Client: The target is a MoaD/ThiS family protein from a Candidatus Bathyarchaeota archaeon: MKIEVKYYAWMREAVGEKEVLEVEEGSTVEKVVKKLIERHASLKEENFIVAVDGRIVNWDTGLKNGDIMALFPPAGGG

The starting binder is a nanobody, numbered sequentially along its chain: QVQLVESGGGLVQAGGSLRLSCAASGYTSSIEIVGWFRQAPGKEREGVAAMELEEGEKLYADSVKGRFTISRDKGKNTVYLQMDSLKPEDTATYYCAAIVSSGTVRGRWQWGQGTQVTVSS

Folding the sequences together gives this model.
């Protein structure tokens, strides 16, 4: 299935505005975020704030084909 | 570079409403994203709502969608969080936050001091 990833703040400059990622059916936000960290050395921080289709979600949230996943910098932990 | 001051918190009964305000000052033209976060005692800070200013997109946590509304005053440097149908689990310190596109703090959340919201059952 295909997921669109949008990057905000410093991640937009480090990675790009957006990308399309092909992932396994039933993938969670966590699985996709881990893939993005593997693909992009500039993504060092964990616990990114993630939104799916206009909703801020927990990382165990399941994704479906055509979802738009937005990444924001982490809020907690400094 | 940007200062954020929250107001409008208080004590309210379940089912009630509050409107939080966040006044921004300083280099506000560089603000790229504004948002509201909350932290309950013993818990980690969590995102509640955010607004991306370039495209105008609004984002909400699942737990507040349909009950909370983020908005911005036209032509002003003020961001609001309208909180309706409040529940005891909404009790937390609420923080206004912004990400700026320039300066030494570029790309990092800038935080307000927080305002307390307490929802009694």
């Amino acid at each position: 299935m295909k997921i669109e990833v949008k990057y905000y703040a410093w991640m937009r400059e480090a990675v790009g505005e957006k990308e399309v990622l092909e992932v396994e059916e039933g993938s969670t936000v966590e699985k996709v975020v881990k893939k993005l960290i593997e693909r992009h050395a500039s993504l060092k921080e964990e616990n990114f704030i993630v939104a799916v289709d206009g909703r801020i979600v927990n990382w165990d949230t399941g994704l479906k084909n055509g979802d738009i996943m937005a990444l924001f910098p982490p809020a907690g932990g400094g | 570079q940007v200062q954020l001051v929250e107001s409008g918190g208080g004590l309210v009964q379940a089912g009630g409403s509050l409107r939080l305000s966040c006044a921004a000052s300083g280099y506000t033209s560089s603000i790229e994203i504004v948002g509201w976060f909350r932290q309950a005692p013993g818990k980690e800070r969590e995102g509640v709502a955010a607004m991306e200013l370039e495209e105008g997109e609004k984002l909400y946590a699942d737990s507040v969608k349909g009950r909370f509304t983020i908005s911005r005053d036209k032509g002003k440097n003020t961001v609001y969080l309208q909180m309706d149908s409040l529940k005891p689990e909404d009790t937390a310190t609420y923080y206004c936050a912004a990400i700026v596109s320039s300066g030494t703090v570029r790309g990092r959340w800038q935080w307000g001091q927080g305002t307390q919201v307490t929802v009694s059952s």

Where does it sit?

Consultant: It covers a target face that includes Tyr8, Ala9 and Phe72, charged Lys6 and Arg12, the stretch from Asp53 to Ile56, and the tail from Pro73 onward. All structures and binding outcomes here are computed, not measured.

Client: The first trial puts leucine in place of the binder's Ile33, which packs from CDR1 against target Tyr8 and Phe72. What happens?

Consultant: Predicted affinity is essentially unchanged, and the parent sequence, meaning the best so far, stays. The variant has no reliable pose to interpret.

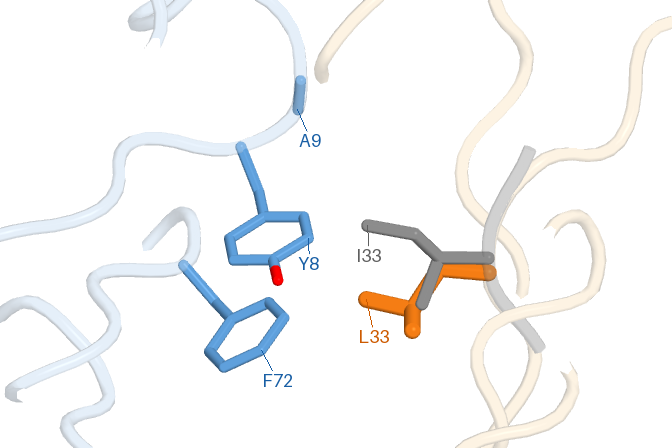
Leucine in place of Ile33 near Tyr8, Ala9 and Phe72, with the old side chain gray, the new one orange and target residues blue. Each close-up shows one of several predicted models, with close polar atoms joined by dashes; the discussion ignores those that don't recur across predictions.

Client: And leucine in place of CDR3's Gly107, which grazes target Ala9, Trp10 and Pro73?

Consultant: It is predicted to be harmless but brings no gain, and is dropped. Its placement is too uncertain to show any contacts.

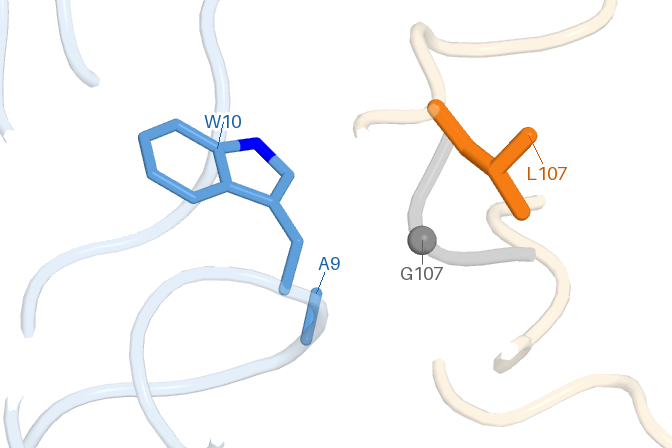
Leucine in place of Gly107, near target Ala9 and Trp10.

Client: In CDR2, Glu54 brushes target Arg12, while Glu57 pairs with target Lys6 and hydrogen-bonds to Tyr8. What about arginine in place of Glu54 with tyrosine in place of Glu57?

Consultant: The pair is predicted to improve binding, and both enter the parent sequence. Arg54 forms a salt bridge with target Glu17, though it lies against like-charged Arg12. Tyr57 packs against target Ala70 and Phe72 and hydrogen-bonds to the Gly54 backbone. This trial cannot apportion the credit.

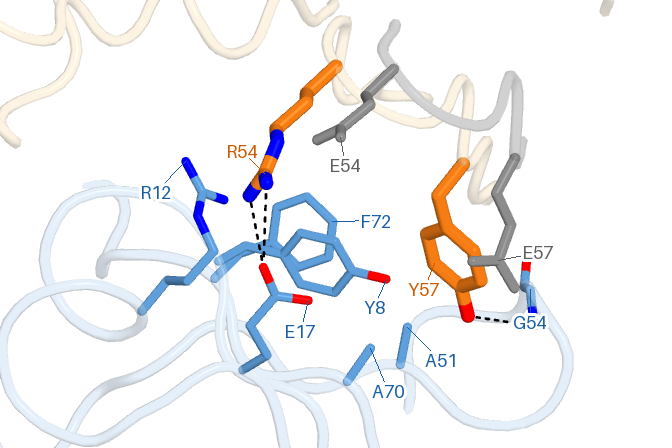
Arginine in place of Glu54 and tyrosine in place of Glu57, with target Arg12, Glu17, Gly54, Ala70 and Phe72.

Client: CDR1's Glu32 forms a salt bridge with target Arg12. How does glutamine fare in its place?

Consultant: The predicted effect is negative, so glutamate stays. Losing the charge may be responsible, but no dependable pose supports that.

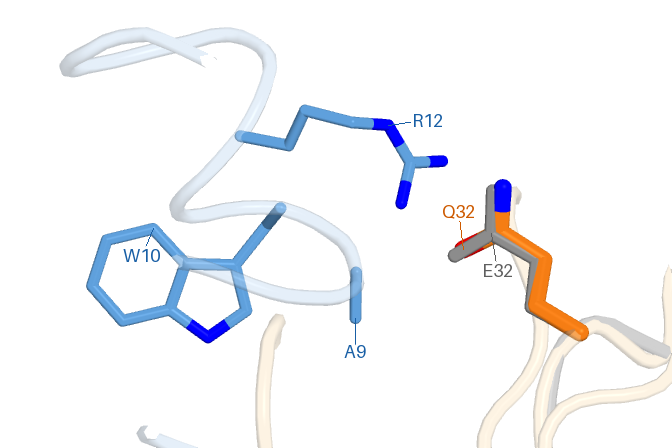
Glutamine in place of Glu32, overlaid on the earlier design's pose, near target Ala9, Trp10 and Arg12.

Client: What about aspartate in place of CDR2's Glu55, which pairs with target Lys6 but sits near Glu17?

Consultant: Predicted affinity rises, and the mutation is kept. Asp55 hydrogen-bonds to target Tyr8 instead. The shorter side chain probably also holds its charge away from Glu17.

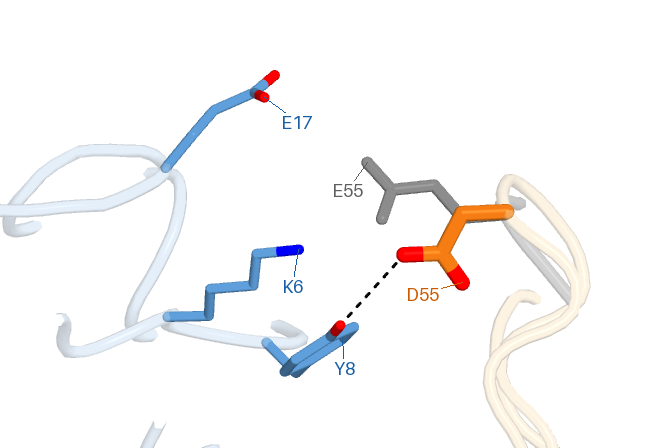
Aspartate in place of Glu55, with target Lys6, Tyr8 and Glu17.

Client: And phenylalanine in place of Tyr57, which touches target Ala70, Phe72 and the Gly54 backbone?

Consultant: That is predicted to be harmful, so tyrosine remains. Phe57 only skims target Tyr8 and Gly54, suggesting that the hydroxyl helps seat the ring.

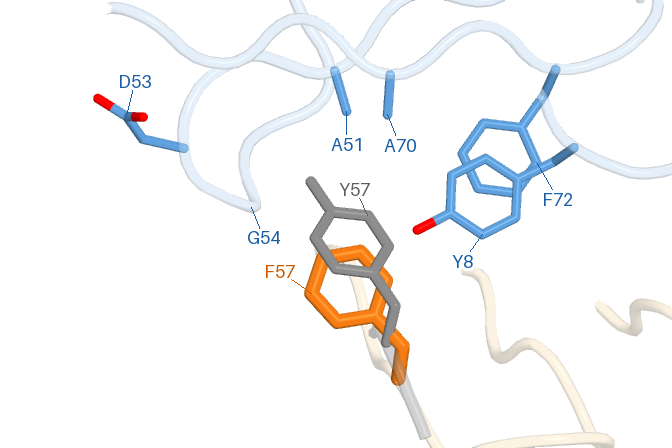
Phenylalanine in place of Tyr57, near target Tyr8, Gly54, Ala70 and Phe72.

Client: What about threonine in place of that same Tyr57?

Consultant: It is predicted to impair binding and is set aside. Thr57 makes no lasting contact, and binder Leu59 loses target Ile56. Threonine has a hydroxyl but presumably lacks the reach.

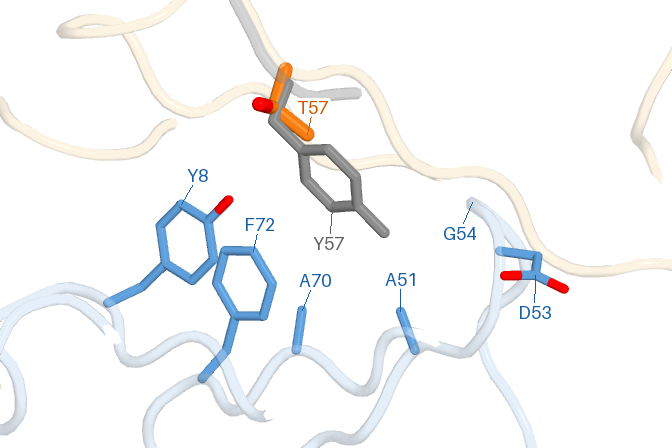
Threonine in place of Tyr57, near target Gly54, Ala70 and Phe72.

Client: CDR3's Ile99 rests against target Ala9 and Pro73. What does phenylalanine do in its place?

Consultant: The predicted effect is strongly positive, and Phe99 joins the parent sequence. It touches the same residues, but a flat ring probably covers them better. Binder Ile33 also gains contact with target Pro73, although binder Glu32 loses its salt bridge to Arg12.

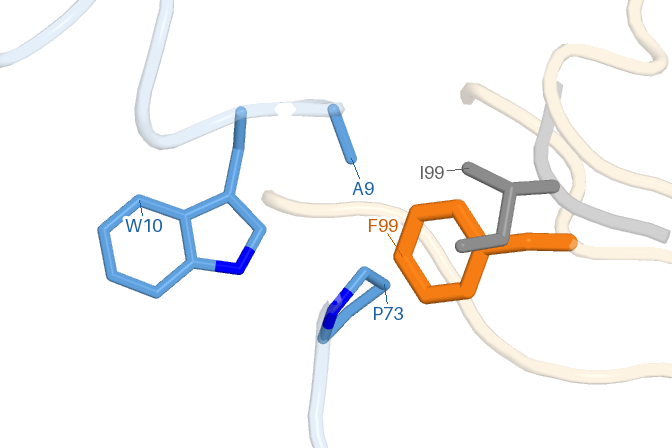
Phenylalanine in place of Ile99, with target Ala9, Trp10 and Pro73.

Client: Arg106 in CDR3 now lies against target Trp10, hydrogen-bonds to the Ser42 backbone and pairs with Glu46. What about threonine in its place?

Consultant: Predicted affinity falls, so arginine stays. Thr106 keeps only the Trp10 contact, which suggests the polar links need a long, positive side chain.

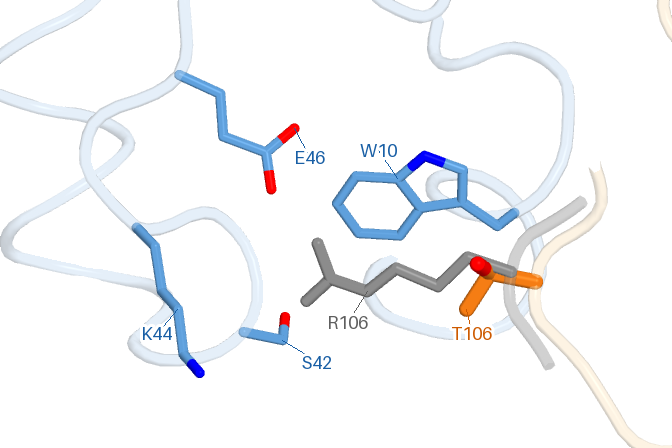
Threonine in place of Arg106, with target Trp10, Ser42 and Glu46.

Client: And tyrosine in place of Phe99, on target Ala9 and Pro73?

Consultant: It is predicted to be tolerated, without benefit, so Phe99 remains. The ring packs against the same residues, and the hydroxyl appears to add nothing.

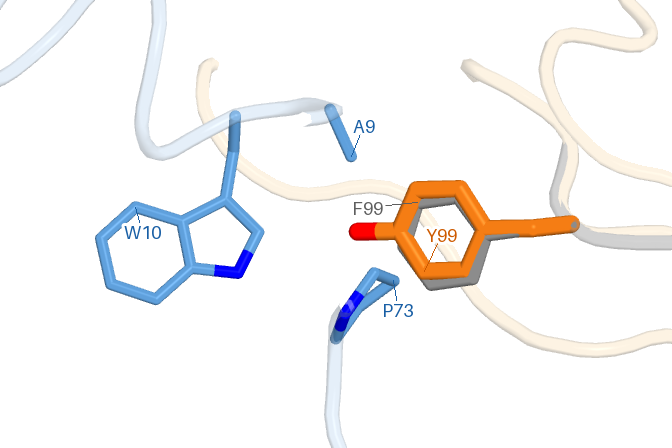
Tyrosine in place of Phe99, with target Ala9, Trp10 and Pro73.

Client: Take aspartate in place of Tyr57 with leucine in place of Phe99. Tyr57 now touches target Tyr8, Gly54, Ala70 and Phe72, and Phe99 still covers Ala9 and Pro73.

Consultant: Together they are predicted to be very damaging, and neither is kept. No credible pose emerges. Removing the rings plausibly strips away nonpolar packing, but either mutation could dominate.

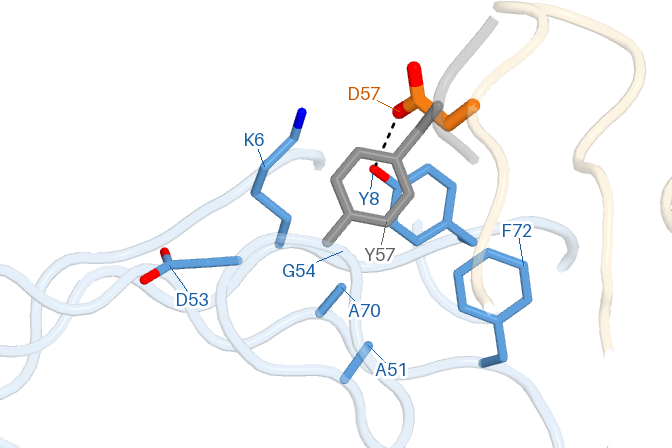
Aspartate in place of Tyr57, near target Tyr8, Gly54, Ala70 and Phe72.

Client: What about phenylalanine in place of Ile33 with isoleucine in place of Leu59? Ile33 touches target Phe72 and Pro73, while CDR2's Leu59 meets Ala51, Gly54, Ile56 and Phe72.

Consultant: Predicted affinity falls sharply, and both are discarded. Extra bulk or altered branching might spoil the fit around Phe72, but without a trustworthy pose that is conjecture.

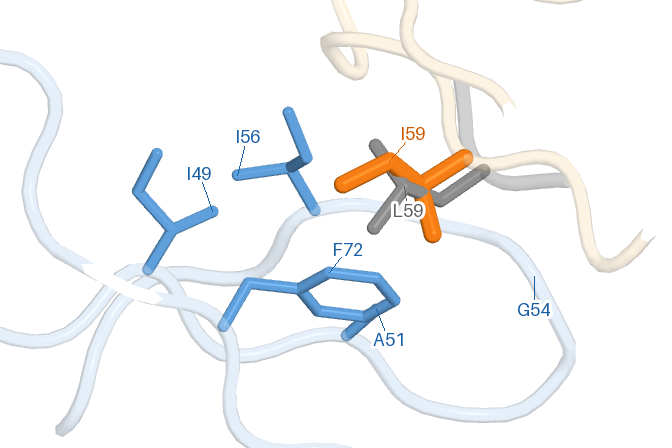
Isoleucine in place of Leu59, near target Ala51, Gly54, Ile56 and Phe72.

Client: And valine in place of Asp55, which packs and hydrogen-bonds with target Tyr8, together with phenylalanine in place of that same Leu59?

Consultant: The predicted effect is strongly negative, so the parent sequence stands. Phe59 adds target Tyr8 and Ala70 to leucine's contacts, yet Val55 has no stable partner and binder Glu52 loses target Arg12 and Phe72. The lost polar links may outweigh the added packing, though neither mutation is isolated.

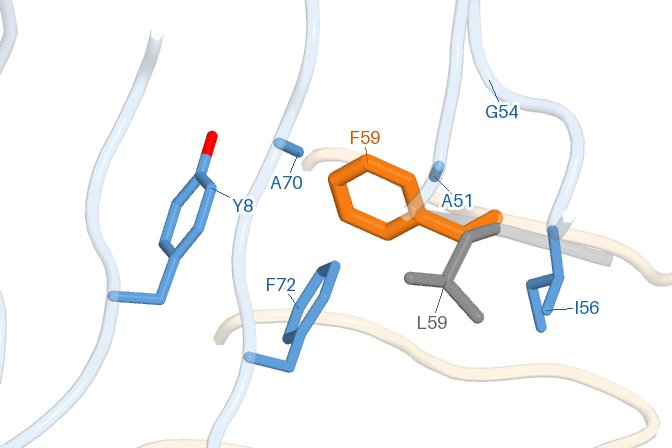
Phenylalanine in place of Leu59, with target Tyr8, Ala51, Ile56, Ala70 and Phe72.

Client: CDR2's Glu52 packs against target Tyr8 and Phe72 and pairs with Arg12. What about leucine in its place?

Consultant: It is predicted to impair binding severely and is rejected. The pose is unresolved, but leucine cannot form a salt bridge, so the missing charge is a likely cause.

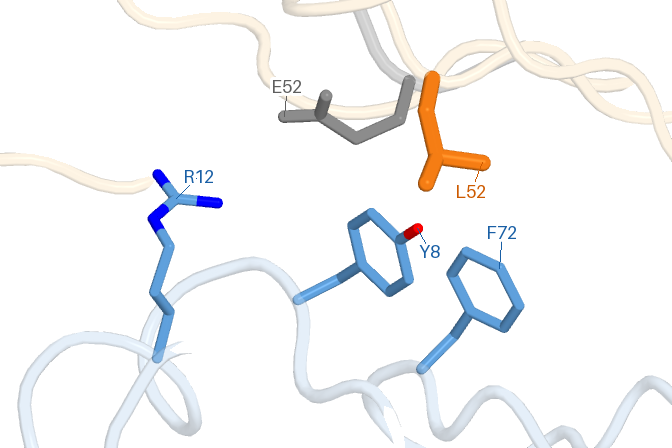
Leucine in place of Glu52, near target Tyr8, Arg12 and Phe72.

Client: Consider isoleucine in place of Glu32, now barely reaching target Ala9, with phenylalanine in place of CDR3's Trp109. That tryptophan packs against target Pro73 and Ala75 and hydrogen-bonds to the backbone of Pro73 and Pro74.

Consultant: The combination is predicted to be very harmful and is dropped. Ile32 packs against Ala9, and Phe109 still lies along the tail, but without an indole NH the hydrogen bonds disappear. That may explain it, though Ile32 could contribute.

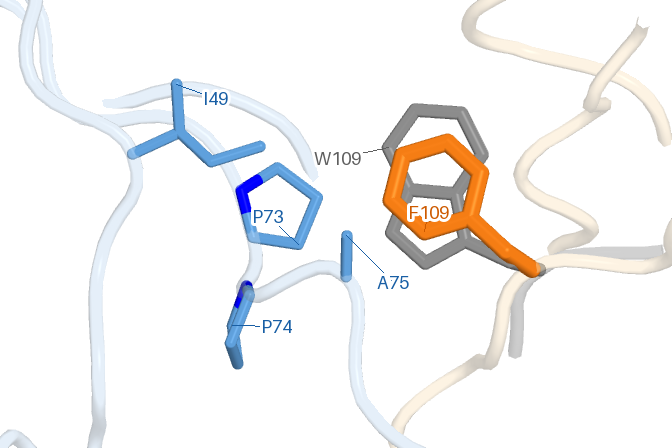
Phenylalanine in place of Trp109, with target Pro73, Pro74 and Ala75.

Client: What about phenylalanine in place of Tyr57 again, now that the tyrosine also packs against target Tyr8?

Consultant: Predicted affinity falls here too, so Tyr57 stays. The ring keeps target Tyr8, Ala70 and Phe72 this time but loses the Gly54 hydrogen bond, pointing more directly to the hydroxyl.

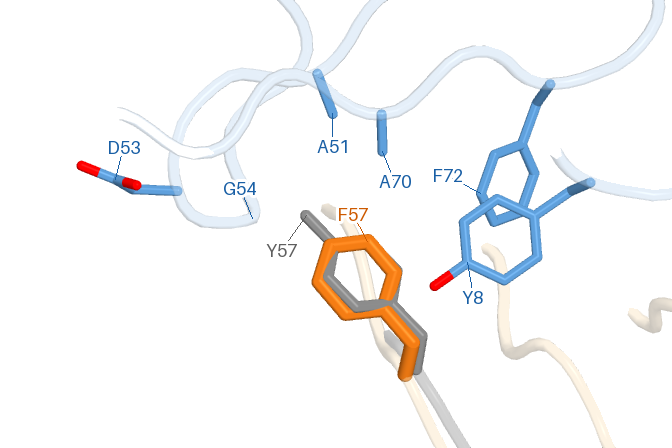
Phenylalanine in place of Tyr57, with target Tyr8, Gly54, Ala70 and Phe72.

Client: And aspartate in place of Glu52, which touches target Tyr8, Arg12 and Phe72?

Consultant: That is predicted to be advantageous and is kept. Asp52 gives up Phe72 but retains Tyr8 and the Arg12 salt bridge. Binder Asp55 now also pairs with Arg12, and binder Phe99 reaches target Trp10. The shorter acid may let the loops settle closer.

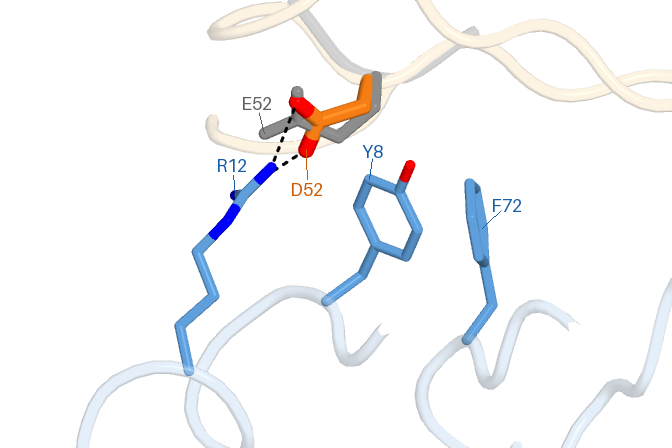
Aspartate in place of Glu52, with target Tyr8, Arg12 and Phe72.

Client: Which design comes out best overall?

Consultant: The one carrying Asp52, Arg54, Asp55, Tyr57 and Phe99: QVQLVESGGGLVQAGGSLRLSCAASGYTSSIEIVGWFRQAPGKEREGVAAMDLRDGYKLYADSVKGRFTISRDKGKNTVYLQMDSLKPEDTATYYCAAFVSSGTVRGRWQWGQGTQVTVSS

Its interface is modelled with confidence, and its predicted binding is far better than at the start.

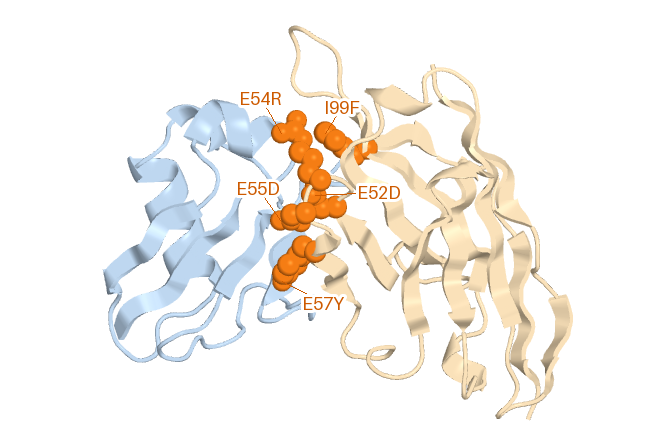
The final complex, with the target pale blue, the binder pale orange and the changed side chains as orange spheres.

Client: So what does this target want from a binder?

Consultant: The predictions favor short acids at binder positions 52 and 55, facing target Lys6, Tyr8 and Arg12. They favor tyrosine at 57, with its ring on target Phe72 and its hydroxyl at the Gly54 backbone, an aromatic ring at 99 over target Ala9 and Pro73, and arginine at 106 reaching target Glu46.

Binder Ile33, Leu59 and Trp109 look worth keeping, though their predicted losses come only from paired mutations. In the binder's framework, Tyr60 bonds backbone to backbone with target Gly54 and Ile56, and Asp62 pairs with target Arg55, but neither is tested.

The predictions argue against making the CDR2 acids hydrophobic, shrinking the aromatic anchors, or giving up hydrogen bonds to the target's backbone for packing alone.